# Fitting a nanobody to an FKBP-type isomerase

A lone tryptophan sits among tyrosines and phenylalanines at our site on the target, the FKBP-type 22 kDa peptidyl-prolyl cis-trans isomerase. The binder is a nanobody. Every structure and binding change here is a computational prediction, not an observation.

Target: MTTPTFDTIEAQASYGIGLQVGQQLSESGLEGLLPEALVAGIADALEGKHPAVPVDVVHRALREIHERADAVRRQRFQAMAAEGVKYLEENAKKEGVNSTESGLQFRVINQGEGAIPARTDRVRVHYTGKLIDGTVFDSSVARGEPAEFPVNGVIPGWIEALTLMPVGSKWELTIPQELAYGERGAGASIPPFSTLVFEVELLEIL

Starting binder: QVQLQESGGGLVQPGGSLRLSCAASGTSVLLSRMGWYRQAPGKERELVASILGSAYIKYAESVEGRFTISRDNVKNTLYLQMNSLKPEDTAMYYCRDELSGSWGQGTQVTVSS

Here is the predicted structure of the unmutated complex.
Amino acid sequence: MTTPTFDTIEAQASYGIGLQVGQQLSESGLEGLLPEALVAGIADALEGKHPAVPVDVVHRALREIHERADAVRRQRFQAMAAEGVKYLEENAKKEGVNSTESGLQFRVINQGEGAIPARTDRVRVHYTGKLIDGTVFDSSVARGEPAEFPVNGVIPGWIEALTLMPVGSKWELTIPQELAYGERGAGASIPPFSTLVFEVELLEIL
Amino acid sequence: QVQLQESGGGLVQPGGSLRLSCAASGTSVLLSRMGWYRQAPGKERELVASILGSAYIKYAESVEGRFTISRDNVKNTLYLQMNSLKPEDTAMYYCRDELSGSWGQGTQVTVSS
């Protein structure tokens, strides 16, 4: 059997649509999809045919395959959370690392002598944030300019740390995912259940 | 000081697309809360899209399904991808840092045949 040739505009457009659908399905987490069955369903729908598989059977099959995908996703997220917990347990044993009741960990790199911010203050900081594998996801230092935030508007781990830091301090924060972006993460940069490591230098209360 | 600079506006035909950018300084598009607003002539400024907290995204009903807000933490830049543009989308578009209340200067989007 020869490989099909798509040399008409209609064939090329149809193939392009198929590529887009295939790419979306490959990203869905659904496993075991059969291209031949997919093509048959598309063809039947385009021709207005009655379903070859009863609708109730289709709905049950879809629920099952989605449930399997969800189970795999949950297992992966549980593994990611466990990596963060292990990191926190090991980090807590390191010299100079302090743990708070919330689970926030910090190590003083340089202790300042200035005032300590209140929750109602605004602050100017330099920071670098990274995942536990070392990947930097955000850095004011890399941009060459400090950032300004209201203390009460940032993630909970930062709120707690900033209200303990004298101005002039530079601390390394190790932040459990519950005190950061949690189950949802933050786009592609911060996966779900990520424990985060920040170096934060508190420059000024504004 | 928080500063925001929009770009990417212009003239486009109905059904076309534009991508707006907002370069941020003095803040972080990840750590702050960011939004896009628009103001049509003779109308009040209205929210178009926002990224809140743990990447919760909200869209105005009139743009849902057509516009996509996103950010690039490395470049510290907020984006608004606008597809299937309609004449009703004609407005000055503004980037906002919700935590500081700072606004950009705006970029004009004009949709006309």

Numbering runs sequentially along each chain, without antibody conventions. Each trial modifies the incumbent, the best design so far, and is judged against it.

## Trial 1

Binder L99, in CDR3, rests against target P150 and G153. After L99T, is the binder expected to bind more or less avidly?

Prediction: Less avidly, so the starting design stays. No reliable pose emerges. Threonine is shorter and more polar, and probably covers this patch less well.

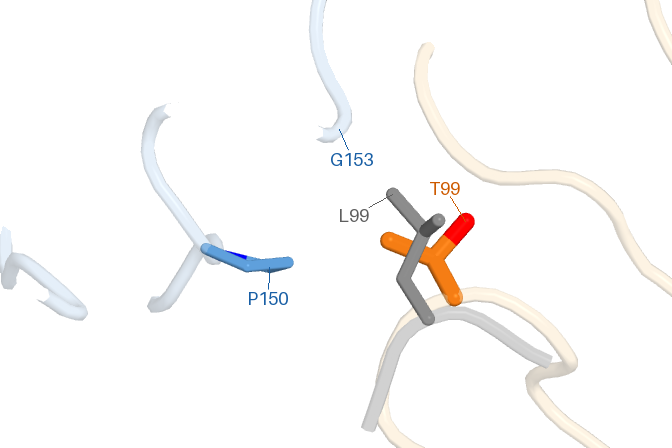
L99T beside target P150 and G153, with the old side chain gray, the new one orange and the target blue. In every panel, a dashed line is a polar contact in that particular model; only those that persist from model to model count as bonds in the text.

## Trial 2

In CDR1, L31 nestles against target Y127, F149 and the tryptophan, W158, while T27 and S32 graze F149. Would T27V+L31I+S32Y keep, gain or lose predicted binding?

Prediction: Likely to lose a great deal, with no dependable pose. Isoleucine's earlier branch or tyrosine's bulk could spoil the fit, but we cannot separate the replacements.

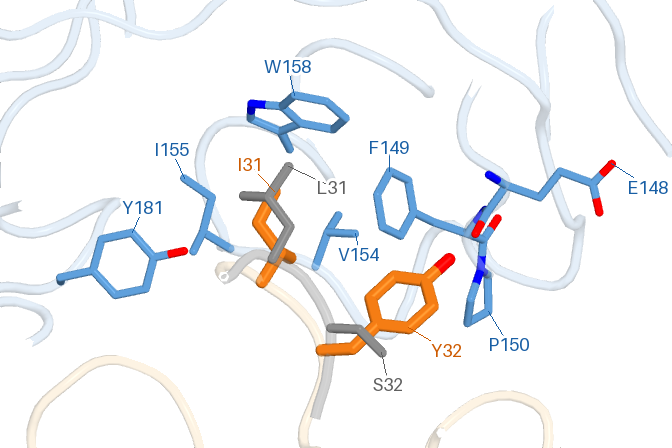
L31I and S32Y, overlaid on the incumbent's pose, near target F149, W158 and Y181.

## Trial 3

L30 lies against target F137, D138, Y181 and I190, beside L31 with its aromatic partners and the lightly engaged T27. Should we expect T27W+L30N+L31K to boost binding?

Prediction: No, expect a steep decline. The pose is uncertain. Polar groups replacing both leucines plausibly suit this oily surface poorly, though the added tryptophan may contribute.

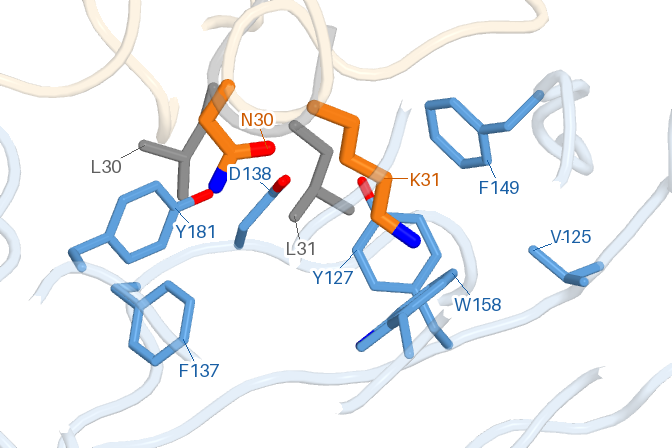
L30N and L31K, overlaid on the incumbent's pose, among target Y127, F137, F149 and W158.

## Trial 4

S54, in CDR2, only brushes target Y181, R184 and G185. Is the binder predicted to be worse than the incumbent after S54M?

Prediction: No, it binds about the same, and serine stays. Methionine settles against Y181, but this added nonpolar contact apparently earns little.

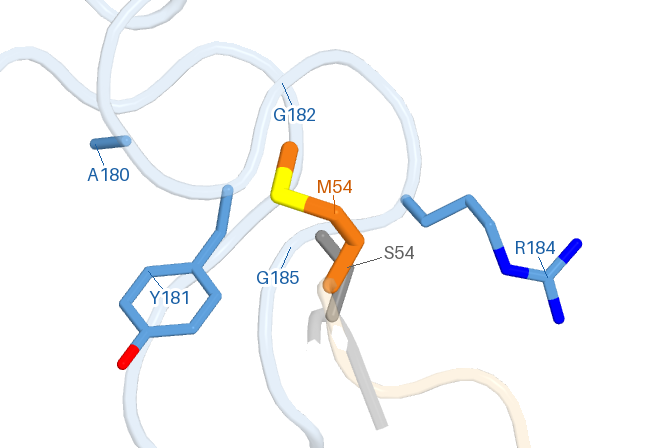
S54M near target Y181, R184 and G185.

## Trial 5

Return to L30, against target F137, D138, Y181 and I190. What does L30M do to the modelled strength of the complex?

Prediction: Weakens it, and the placement becomes doubtful. Methionine is also hydrophobic, so leucine's compact, branched shape seems to matter.

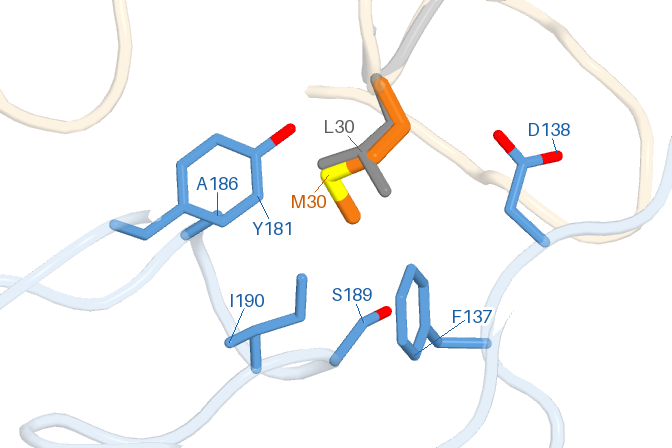
L30M beside target F137, Y181 and I190.

## Trial 6

S28, in CDR1, hydrogen-bonds to target Y127 and D138 and contacts F149. What would you expect S28F to do to binding, if anything?

Prediction: Probably weaken it greatly. No convincing pose results. Phenylalanine lacks the hydroxyl for those bonds and likely crowds the space, despite its aromatic neighbours.

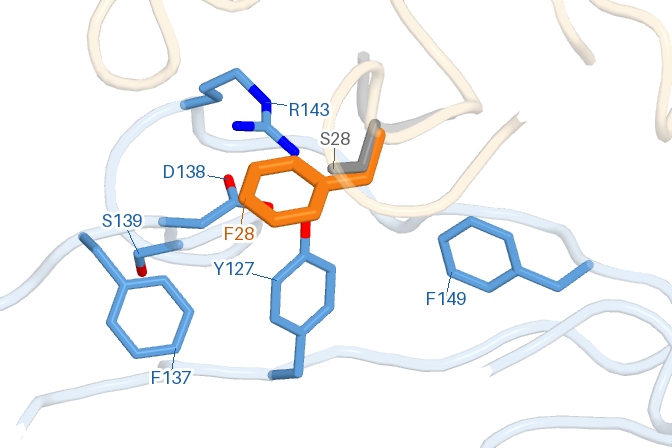
S28F, overlaid on the incumbent's pose, near target Y127, D138 and F149.

## Trial 7

S54 still skims target Y181, R184 and G185. After S54D, should the binder bind more or less avidly?

Prediction: Less avidly, it seems, and without a secure pose. Although R184 is positive, nearby backbone carbonyl oxygens may make a carboxylate unwelcome.

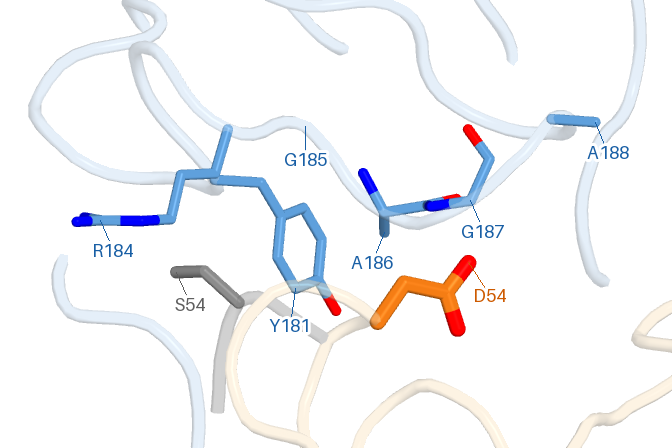
S54D, overlaid on the incumbent's pose, near target Y181, R184 and G185.

## Trial 8

L30 touches the acidic target D138 as well as F137, Y181 and I190. Is the L30R variant expected to keep, gain or lose binding?

Prediction: Likely to lose heavily. The model cannot place it reliably. Burying a long, charged side chain probably costs more than pairing with D138 could repay.

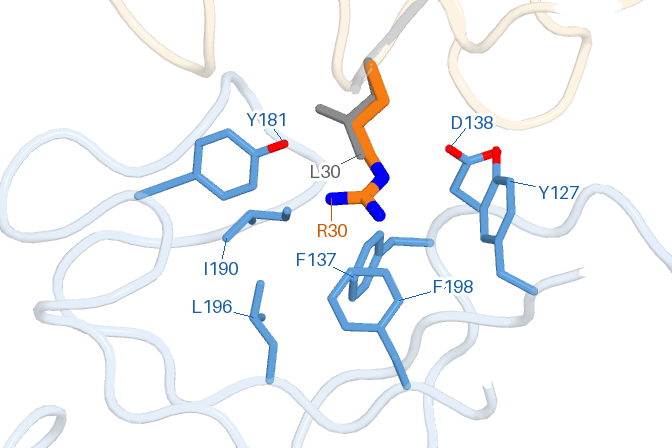
L30R, overlaid on the incumbent's pose, among target F137, D138, Y181 and I190.

## Trial 9

G26, in CDR1, hydrogen-bonds through its backbone to target E145 and the backbone of E148. Should we expect G26N to boost binding?

Prediction: Yes, a boost is likely, and this variant becomes the incumbent. The same bonds persist, so the contacts do not explain the gain. Asparagine may restrain the loop more than glycine does.

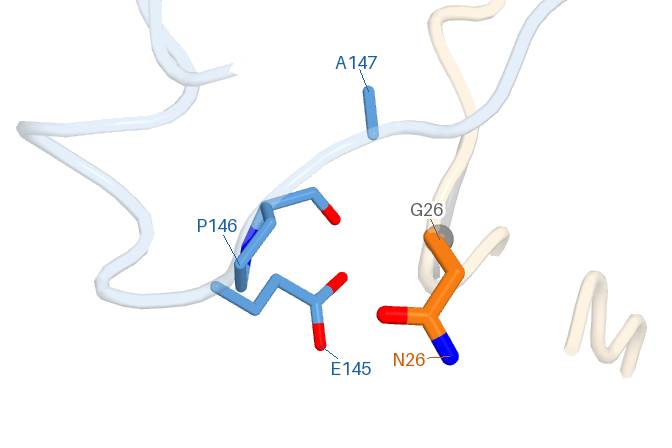
G26N beside target E145, P146 and A147.

## Trial 10

T27 now has a backbone hydrogen bond to target R143. S28 bonds to Y127 and D138, and L31 meets Y127, F149 and W158. Does T27I+S28N+L31R make a worse predicted binder than the incumbent?

Prediction: Yes, far worse, with no trustworthy pose. Enlarging the serine and putting charge among the rings are both suspects.

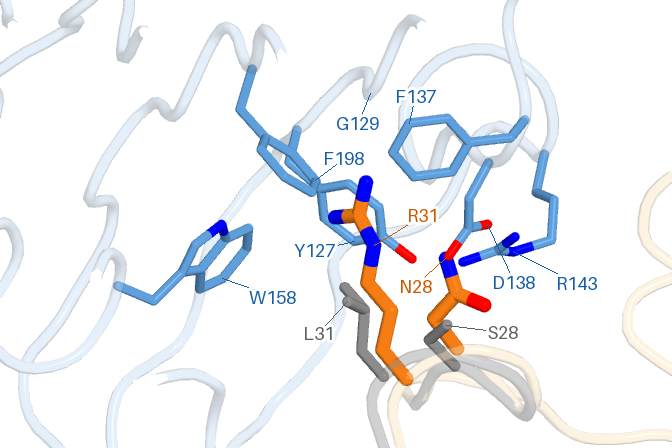
S28N and L31R, overlaid on the incumbent's pose, near target Y127, D138 and W158.

## Trial 11

G53, in CDR2, has no lasting contact with the target. What does G53D do to the computed strength of the complex?

Prediction: Strengthens it, and D53 joins N26 in the incumbent. Aspartate makes no steady contact either, leaving the gain unexplained. An effect on loop shape is one possibility.

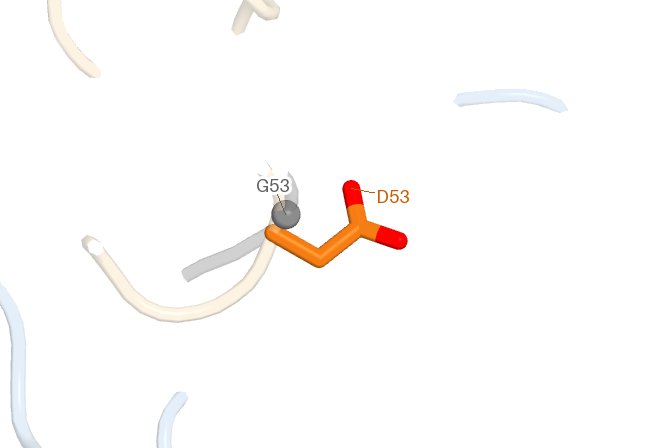
G53D, with no target residue close enough to draw.

## Trial 12

L31 now touches target F198 along with Y127, F149 and W158. What would you expect L31S to do to binding?

Prediction: Probably weaken it sharply, leaving no credible pose. Here position 31 changes alone, and serine presumably leaves the aromatic pocket underfilled.

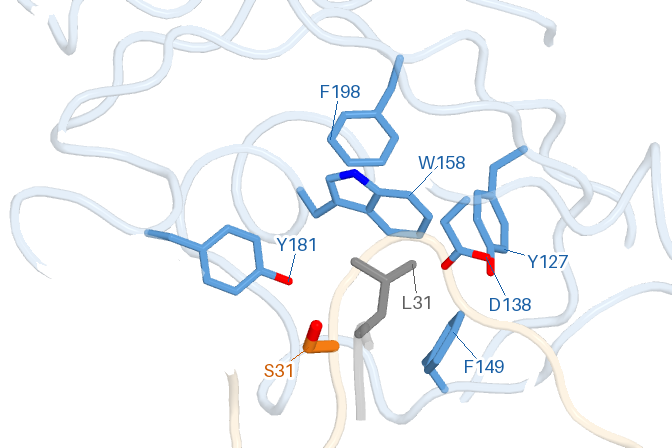
L31S, overlaid on the incumbent's pose, among target Y127, F149, W158 and F198.

## Trial 13

L30 contacts target F137, D138 and I190, L31 occupies the aromatic pocket, and D53 has no regular partner. After L30E+L31N+D53P, is binding predicted to be more or less avid?

Prediction: Much less avid, and the pose is unresolved. Losing both leucines and bringing an acid near D138 could account for it, though proline may also distort CDR2.

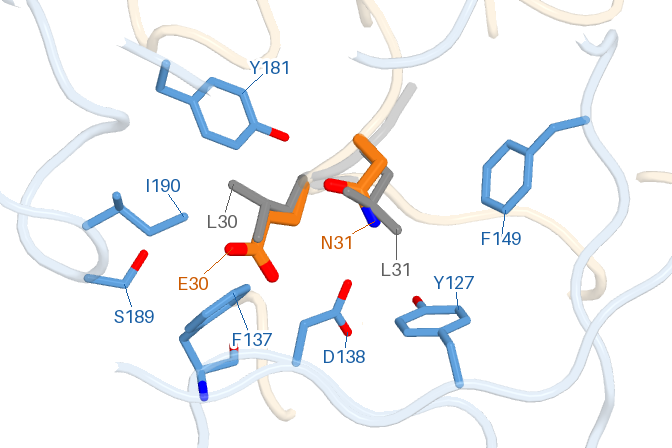
L30E and L31N, overlaid on the incumbent's pose, near target F137, D138 and F149.

## Trial 14

L31 sits among the target's rings, S32 grazes F149, and L99 covers P150 and G153. Is L31F+S32R+L99I expected to keep, gain or lose binding?

Prediction: Likely to lose a lot, with no firm placement. Phenylalanine may overfill the pocket, but either companion replacement could share the blame.

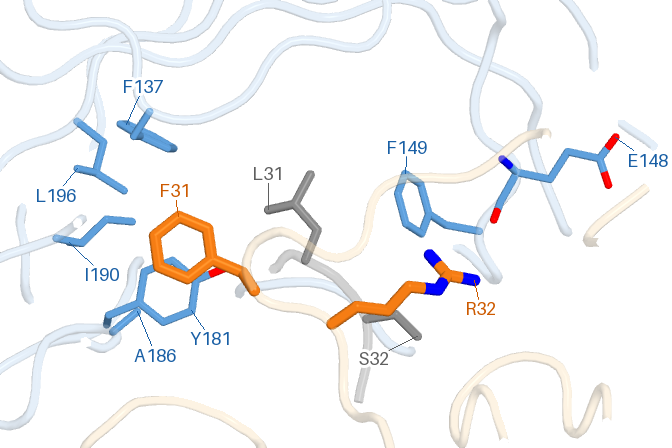
L31F and S32R, overlaid on the incumbent's pose, near target F137, F149 and Y181.

## Trial 15

S28 retains its hydrogen bonds to target Y127 and D138. Should we expect S28D to boost binding?

Prediction: No, expect a large decline and an unreliable pose. Aspartate normally cannot donate a hydrogen bond, and probably repels D138. Considering S28F too, a small neutral donor seems preferred.

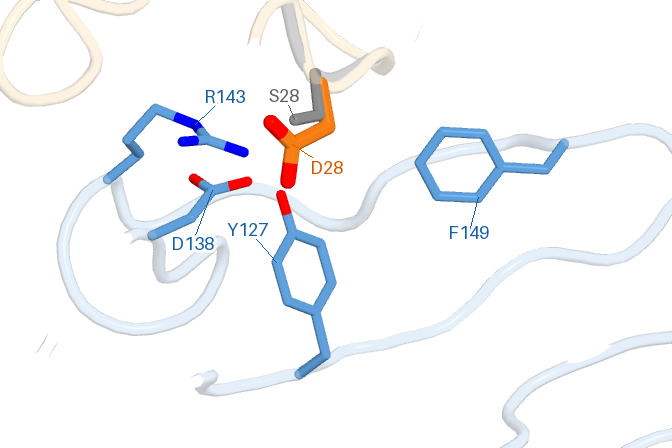
S28D, overlaid on the incumbent's pose, beside target Y127, D138 and R143.

## Trial 16

In CDR2, L52 has no stable target contact, S54 brushes target Y181 and G185, and Y56 leans on R184. Is the binder predicted to be worse after L52A+S54R+Y56Q?

Prediction: No, it binds better and becomes the incumbent. R54 lies against target P156, hydrogen-bonds to the backbone of E178 and A180, and bonds through its own backbone to R184. Q56 keeps the R184 contact, while A52 has no steady partner. Binder L30 and A55 also gain contact with Y181, and N73 with D138.

A long hydrogen-bond donor plausibly suits these carbonyls, which would fit methionine's indifference and aspartate's loss. Still, no variant isolates S54R.

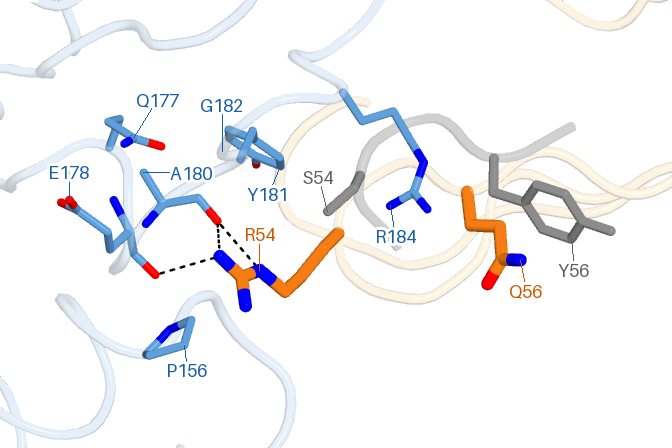
S54R and Y56Q near target P156, E178, A180 and R184.

## Trial 17

N26 holds target E145 and E148 through its backbone. What does the reversion N26G do to the modelled strength of the complex?

Prediction: Nothing notable, so N26 stays. Both bonds survive, and asparagine's earlier advantage is not evident in this background.

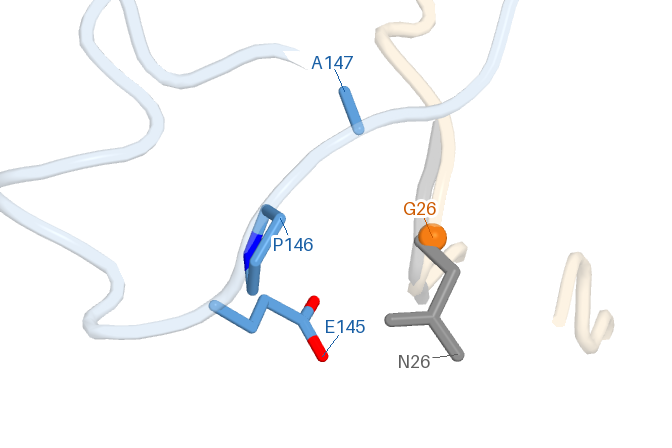
N26G beside target E145, P146 and A147.

## What the target wants

The best design comes from trial 16 and carries G26N+L52A+G53D+S54R+Y56Q. Its predicted binding is far better than the start's, and its interface is modelled with confidence.

Final binder: QVQLQESGGGLVQPGGSLRLSCAASNTSVLLSRMGWYRQAPGKERELVASIADRAQIKYAESVEGRFTISRDNVKNTLYLQMNSLKPEDTAMYYCRDELSGSWGQGTQVTVSS

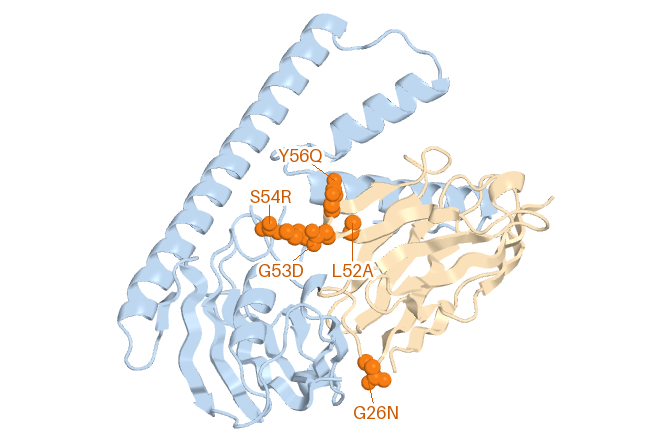
The final complex, target pale blue and binder pale orange, with side chains that differ from the start as orange spheres.

The predictions favor a CDR1 core with serine at 28, bonding to target Y127 and D138, and leucines at 30 and 31 against the hydrophobic pocket. Position 26 contributes backbone bonds with either glycine or asparagine. In CDR3 they favor leucine at 99, over target P150 and G153. Framework N73 and N76 add contacts but remain untested.

CDR2 offers room for change. The predictions favor aspartate at 53, for unclear reasons, and arginine at 54, reaching the target's backbone, in company with A52 and Q56.

They disfavor bulk or negative charge at 28, methionine or arginine at 30, a small polar residue at 31, aspartate at 54 and threonine at 99.